# Mutating a nanobody against a bacterial cupin domain protein

## The starting design

The starting design is a 112-residue nanobody (VHH) that sits against a patch of strands and loops on its target, a bacterial cupin domain protein. All structures and binding effects described here are computed predictions, not laboratory measurements.

Target sequence: MQYRRKQLGAAAKGRKLGCSLMELPSGKHAWPRHYHLANEEAYVILSGTGRLRLGEDTLVVKAGDYVALPVGAAGAHQLLNDGDAPLRYLAFSTMLEPDVMVYSDSEKVVVSAGSAPGGDKAARTLFTTLPLSAEVDYWSGEER

Starting design: EVQLVESGGGLVQAGGSLRLSCVASGINFRRSLLAWYRQPPGNERDWVATIDPRGSNIADSVKGRFTVSRDNAKNTLYLQMNSLEPEDTATYYCWDFNKDIWGQGTLVTVSS

Residues are numbered sequentially along each chain, not by an antibody scheme. In the binder's CDR2, D52 forms a salt bridge with target R51, while T50 and N57 hydrogen-bond to target D82. In CDR1, L33 rests on target R51, and R31 bonds to the backbone of target E56. In CDR3, W95 lies against target H29 and L80, and F97 against target R53, Q78 and L80. Framework residues Y37, W47 and D60 meet the target loops around G27 and D82 to D84.

## Trial 1: R54K and A59T

The R54K/A59T variant is predicted to have enhanced affinity for the target. In CDR2, R54 only grazes the target, whereas K54 hydrogen-bonds to the backbone of target T58. T59 adds a hydroxyl that bonds to target D84, which alanine's methyl cannot do. Either bond could explain the gain, and this variant becomes the current lead.

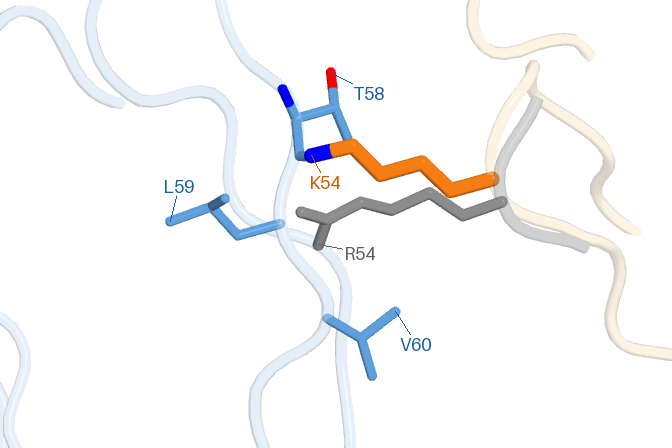
R54K beside target T58, L59 and V60, with the old side chain gray, the new one orange and target residues blue. Throughout, dashed lines are the polar contacts of just the one model drawn; the text counts only contacts that most of the models share.

## Trial 2: G55S and D100S

As a result of G55S and D100S, predicted affinity increases. S55 gives CDR2 a hydrogen bond to target R51, while S100 in CDR3 gives up only a marginal contact with target H29. The new bond is a plausible cause, although binder W95 loosens from target H29 and L80, and binder F97 stops resting on target R53. Both mutations are carried forward.

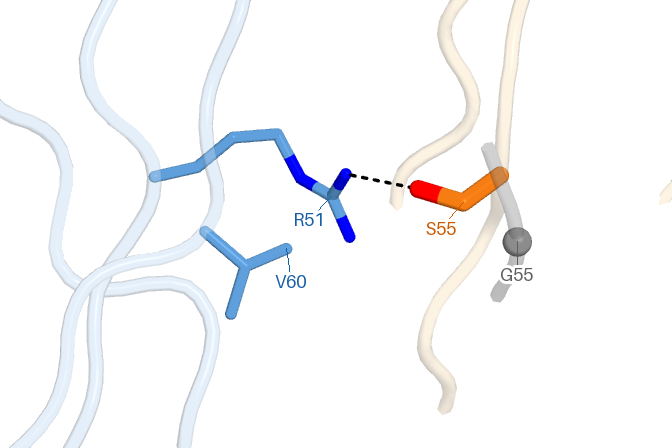
G55S with target R51 and V60.

## Trial 3: D52K and K54H

D52K with K54H is a large predicted loss for binding. In the current lead, D52 and K54 form salt bridges with target R51 and D57, respectively. The variant cannot be placed reliably, but K52 would probably repel the arginine, and a mostly neutral histidine would pair less well with the aspartate. Neither is kept.

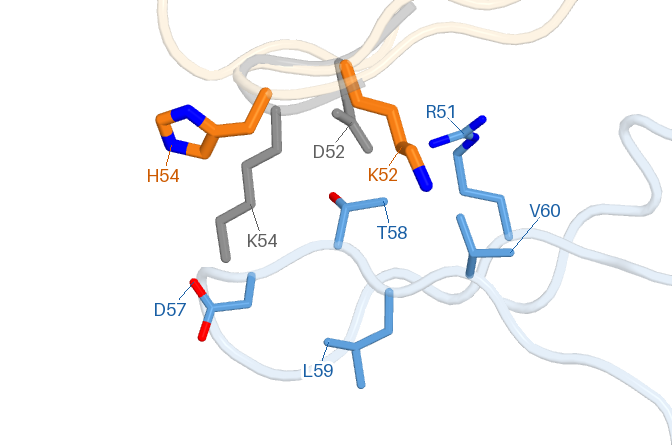
D52K and K54H laid onto the current lead's pose, near target R51, D57 and T58.

## Trial 4: R31Y and T59Y

Should R31Y and T59Y be made, recognition of the target is expected to deteriorate sharply. The current lead's R31 forms a salt bridge with target E56, and its T59 bonds to target D84. No dependable pose emerges, so lost charge at 31 and crowding at 59 remain inferences. The current lead stands.

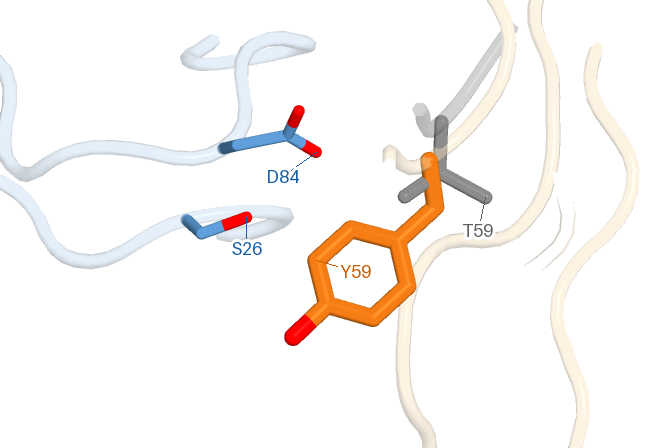
T59Y with target S26 and D84.

## Trial 5: T50H and N98Q

Introduced into this binder, T50H and N98Q are a major predicted setback. T50 nestles against target R51 and D82, and N98 in CDR3 hydrogen-bonds to target R53. A bulky ring and a longer amide may fit these sites poorly, though the variant's placement is uncertain. Both are discarded.

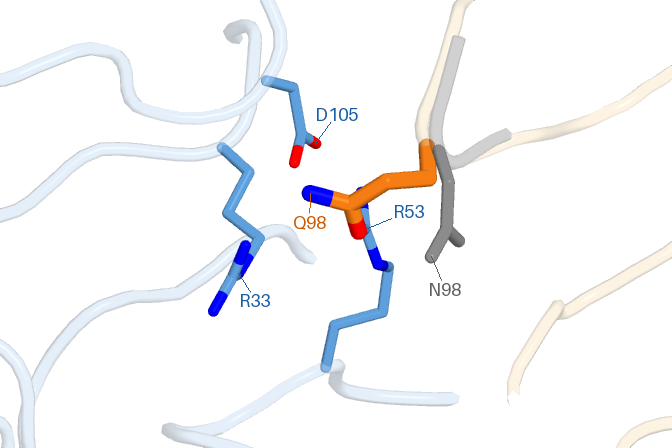
N98Q laid onto the current lead's pose, near target R33, R53 and D105.

## Trial 6: L33Q and N57K

In the modelled complex, the L33Q/N57K variant has greatly reduced affinity and is dropped. L33 offers a nonpolar surface to target R51 and R53, and N57 bonds to the backbone of target D82. The new contacts are unknown, but glutamine would make that surface polar, and lysine might bring positive charge too near target R51.

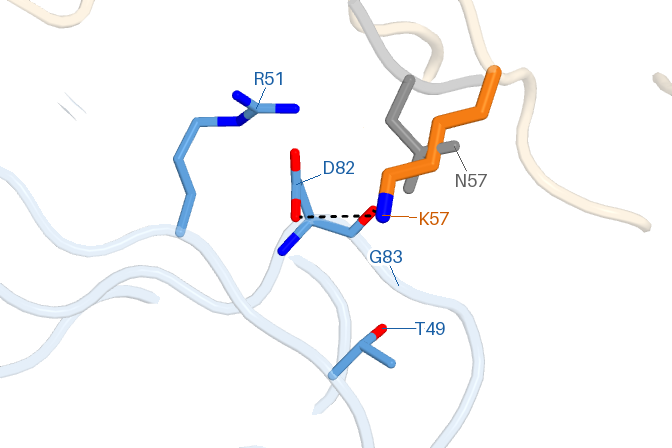
N57K with target T49, R51, D82 and G83.

## Trial 7: L33A and S56T

With L33A and S56T, computed affinity falls steeply, and the current lead stays. Alanine is probably too short to replace leucine against target R51 and R53. S56 only brushes target R51, but a branched threonine could disturb CDR2. There is no reliable pose to distinguish these explanations.

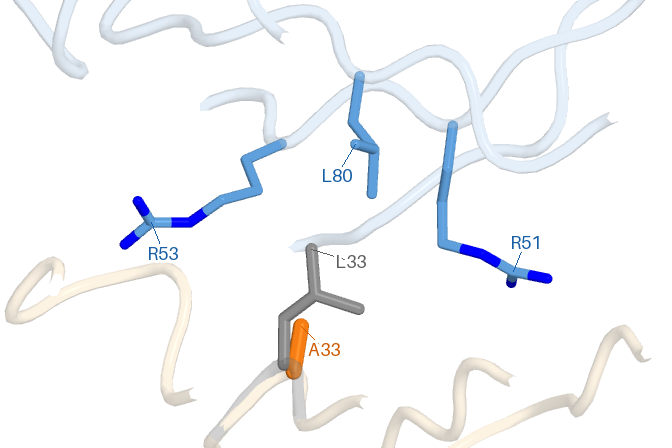
L33A laid onto the current lead's pose, near target R51, R53 and L80.

## Trial 8: T50A and T59S

T50A with T59S is a heavy loss for modelled binding and is not retained. The variant finds no convincing placement. Serine keeps a hydroxyl that might still reach target D84, whereas alanine removes both hydroxyl and bulk beside target R51 and D82, making T50A the likelier cause.

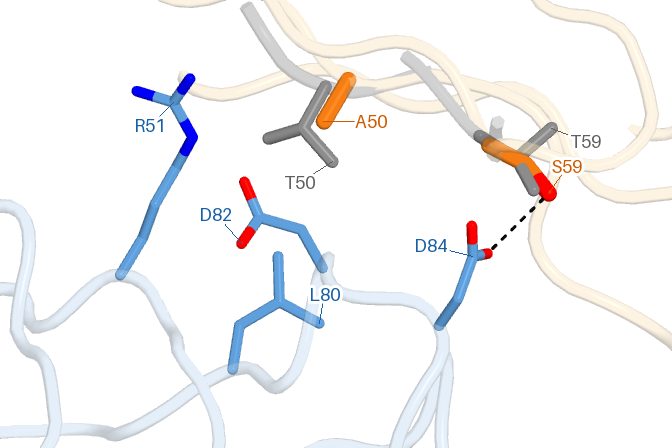
T50A and T59S with target R51, L80, D82 and D84.

## Trial 9: T50V and F97W

If T50V and F97W are made, recognition is predicted to deteriorate. V50 matches threonine's shape and still touches target D82, but lacks the hydroxyl and loses contact with target R51. W97 spreads across target R51 to R53 and Q78 to L80, hydrogen-bonding to Q78, while binder W47 gains bonds to target S26 and G83. These added contacts do not explain the decline, which may reflect a nonpolar group beside a carboxylate. The pair is set aside.

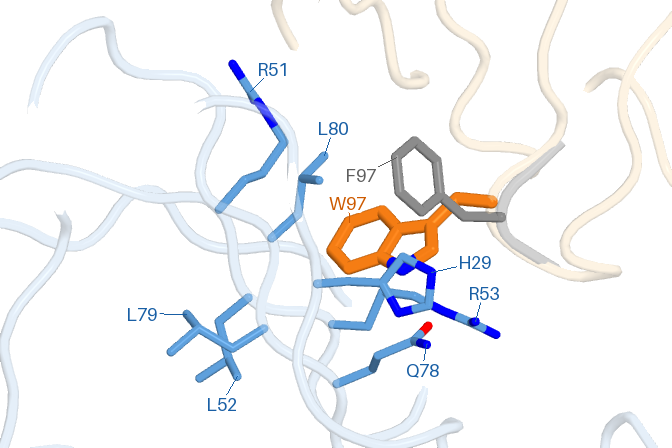
F97W with target H29, R51 to R53 and Q78 to L80.

## Trial 10: K54D and T59A

In the current lead, K54D and T59A are a predicted setback for binding. D54 forfeits the salt bridge to target D57, whose charge it now shares, and A59 loses the bond to target D84. Renewed packing by binder W95 and F97 apparently does not compensate, so K54 and T59 remain.

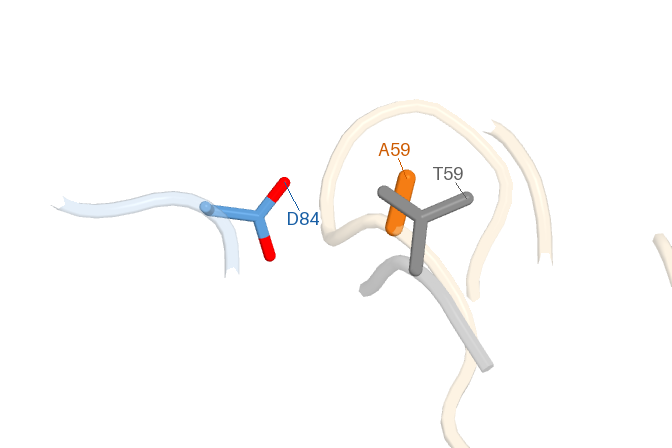
T59A with target D84.

## Trial 11: L33H and T50L

The L33H/T50L variant is predicted to be strongly affinity-reducing. Histidine would put a polar ring where L33 meets target R51 and R53, and L50 would put a larger, nonpolar group against target D82. Either could be harmful, but the pose is too uncertain to tell. Neither is adopted.

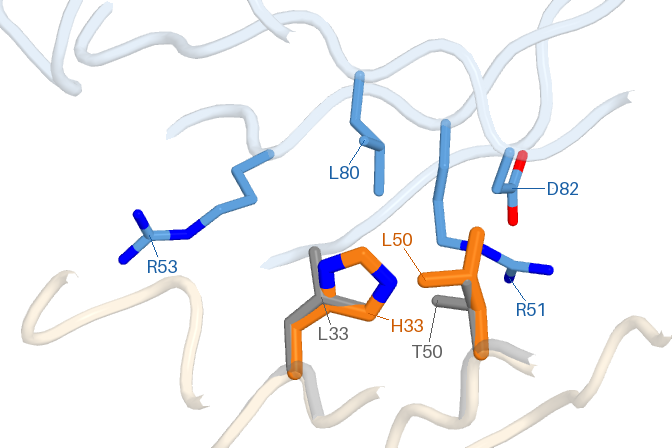
L33H and T50L laid onto the current lead's pose, near target R51, R53, L80 and D82.

## Trial 12: S55G and F97S

As a result of S55G and F97S, modelled affinity decreases. G55 loses the hydrogen bond to target R51. F97 lies against target H29 and L80 and bonds through its backbone to target R53, whereas the small S97 hardly reaches the surface. Both losses may contribute, and the current lead is unchanged.

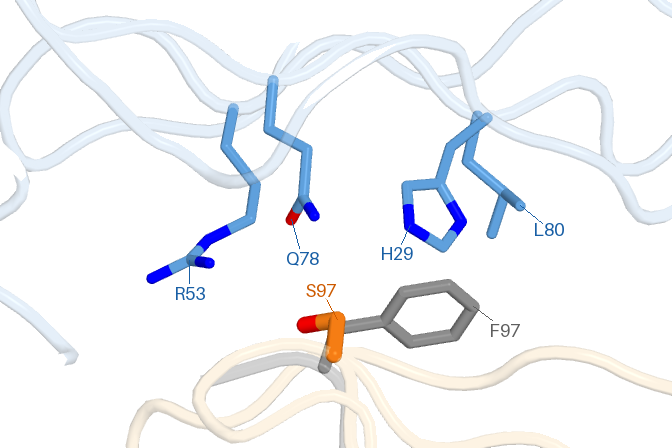
F97S with target H29, R53, Q78 and L80.

## Trial 13: T50Q and N98K

T50Q with N98K is a severe predicted loss for binding and is rejected. No trustworthy pose results. Glutamine may be too long for threonine's place by target R51 and D82, and K98 would replace a hydrogen-bond partner of target R53 with a like charge.

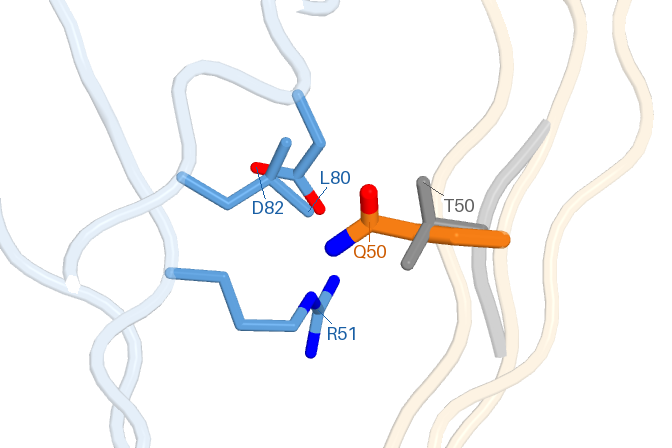
T50Q laid onto the current lead's pose, near target R51, L80 and D82.

## Trial 14: N57F and F97Y

Should N57F and F97Y be made, recognition is expected to worsen greatly. Phenylalanine cannot reproduce the bond from N57 to the backbone of target D82, and Y97 adds a hydroxyl that may fit poorly near target H29 and L80. Without a settled pose, both explanations are tentative. The current lead holds.

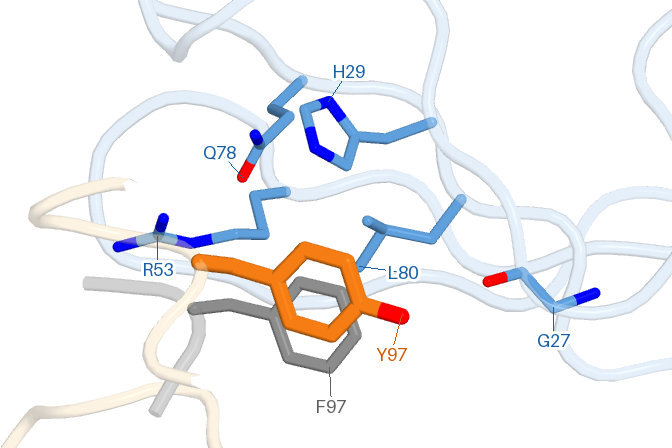
F97Y with target G27, H29, R53, Q78 and L80.

## Trial 15: R31K and W95P

Introduced together, R31K and W95P are a predicted improvement for binding. K31 gives up the salt bridge to target E56, and P95 loses tryptophan's faint contact with target H29, so local contacts do not explain the gain. Elsewhere, binder T50 regains its bond to target D82, and binder N98 settles against target D105, perhaps because proline reshapes CDR3. Both mutations are kept.

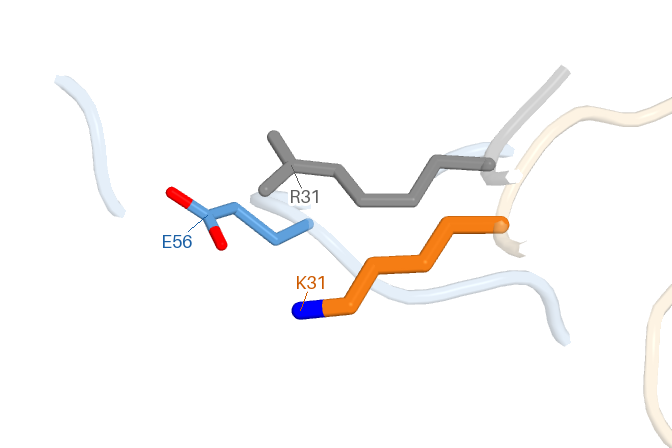
R31K with target E56.

## The final design

The best design overall, from trial 15, carries R31K, R54K, G55S, A59T, W95P and D100S. Its predicted binding is far better than the starting design's, with moderate confidence in the modelled interface.

Final sequence: EVQLVESGGGLVQAGGSLRLSCVASGINFRKSLLAWYRQPPGNERDWVATIDPKSSNITDSVKGRFTVSRDNAKNTLYLQMNSLEPEDTATYYCPDFNKSIWGQGTLVTVSS

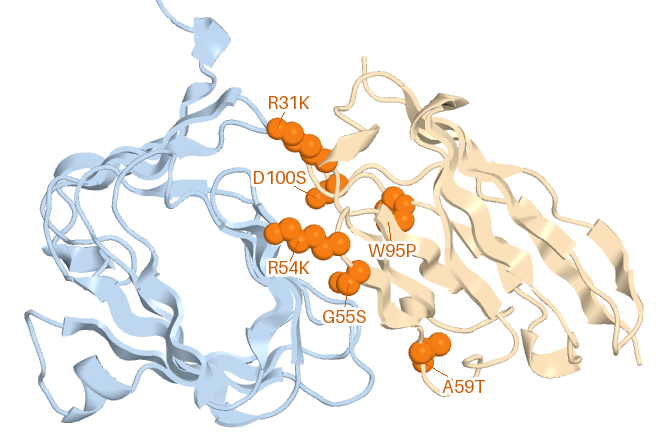
The final complex, with the target pale blue, the binder pale orange and side chains that differ from the start as orange spheres.

## What this target wants from a binder

Because mutations come in pairs, preferences at single positions are inferred. The predictions favor a polar CDR2: aspartate at 52 and serine at 55 facing target R51, threonine at 50 and asparagine at 57 facing target D82, threonine at 59 facing target D84, and lysine at 54 near target D57.

Around CDR2, they favor leucine at 33 against target R51 and R53, phenylalanine at 97 on target L80, and asparagine at 98 beside target R53 and D105. Binder Y37, W47 and D60 hold the target's loops but are not varied, while arginine at 31 and tryptophan at 95 appear dispensable.

The predictions disfavor positive charge at binder positions 52, 57 and 98, near the target's arginines, as well as replacing T50, shrinking L33 or making it polar, and placing aromatic rings at 57 or 59.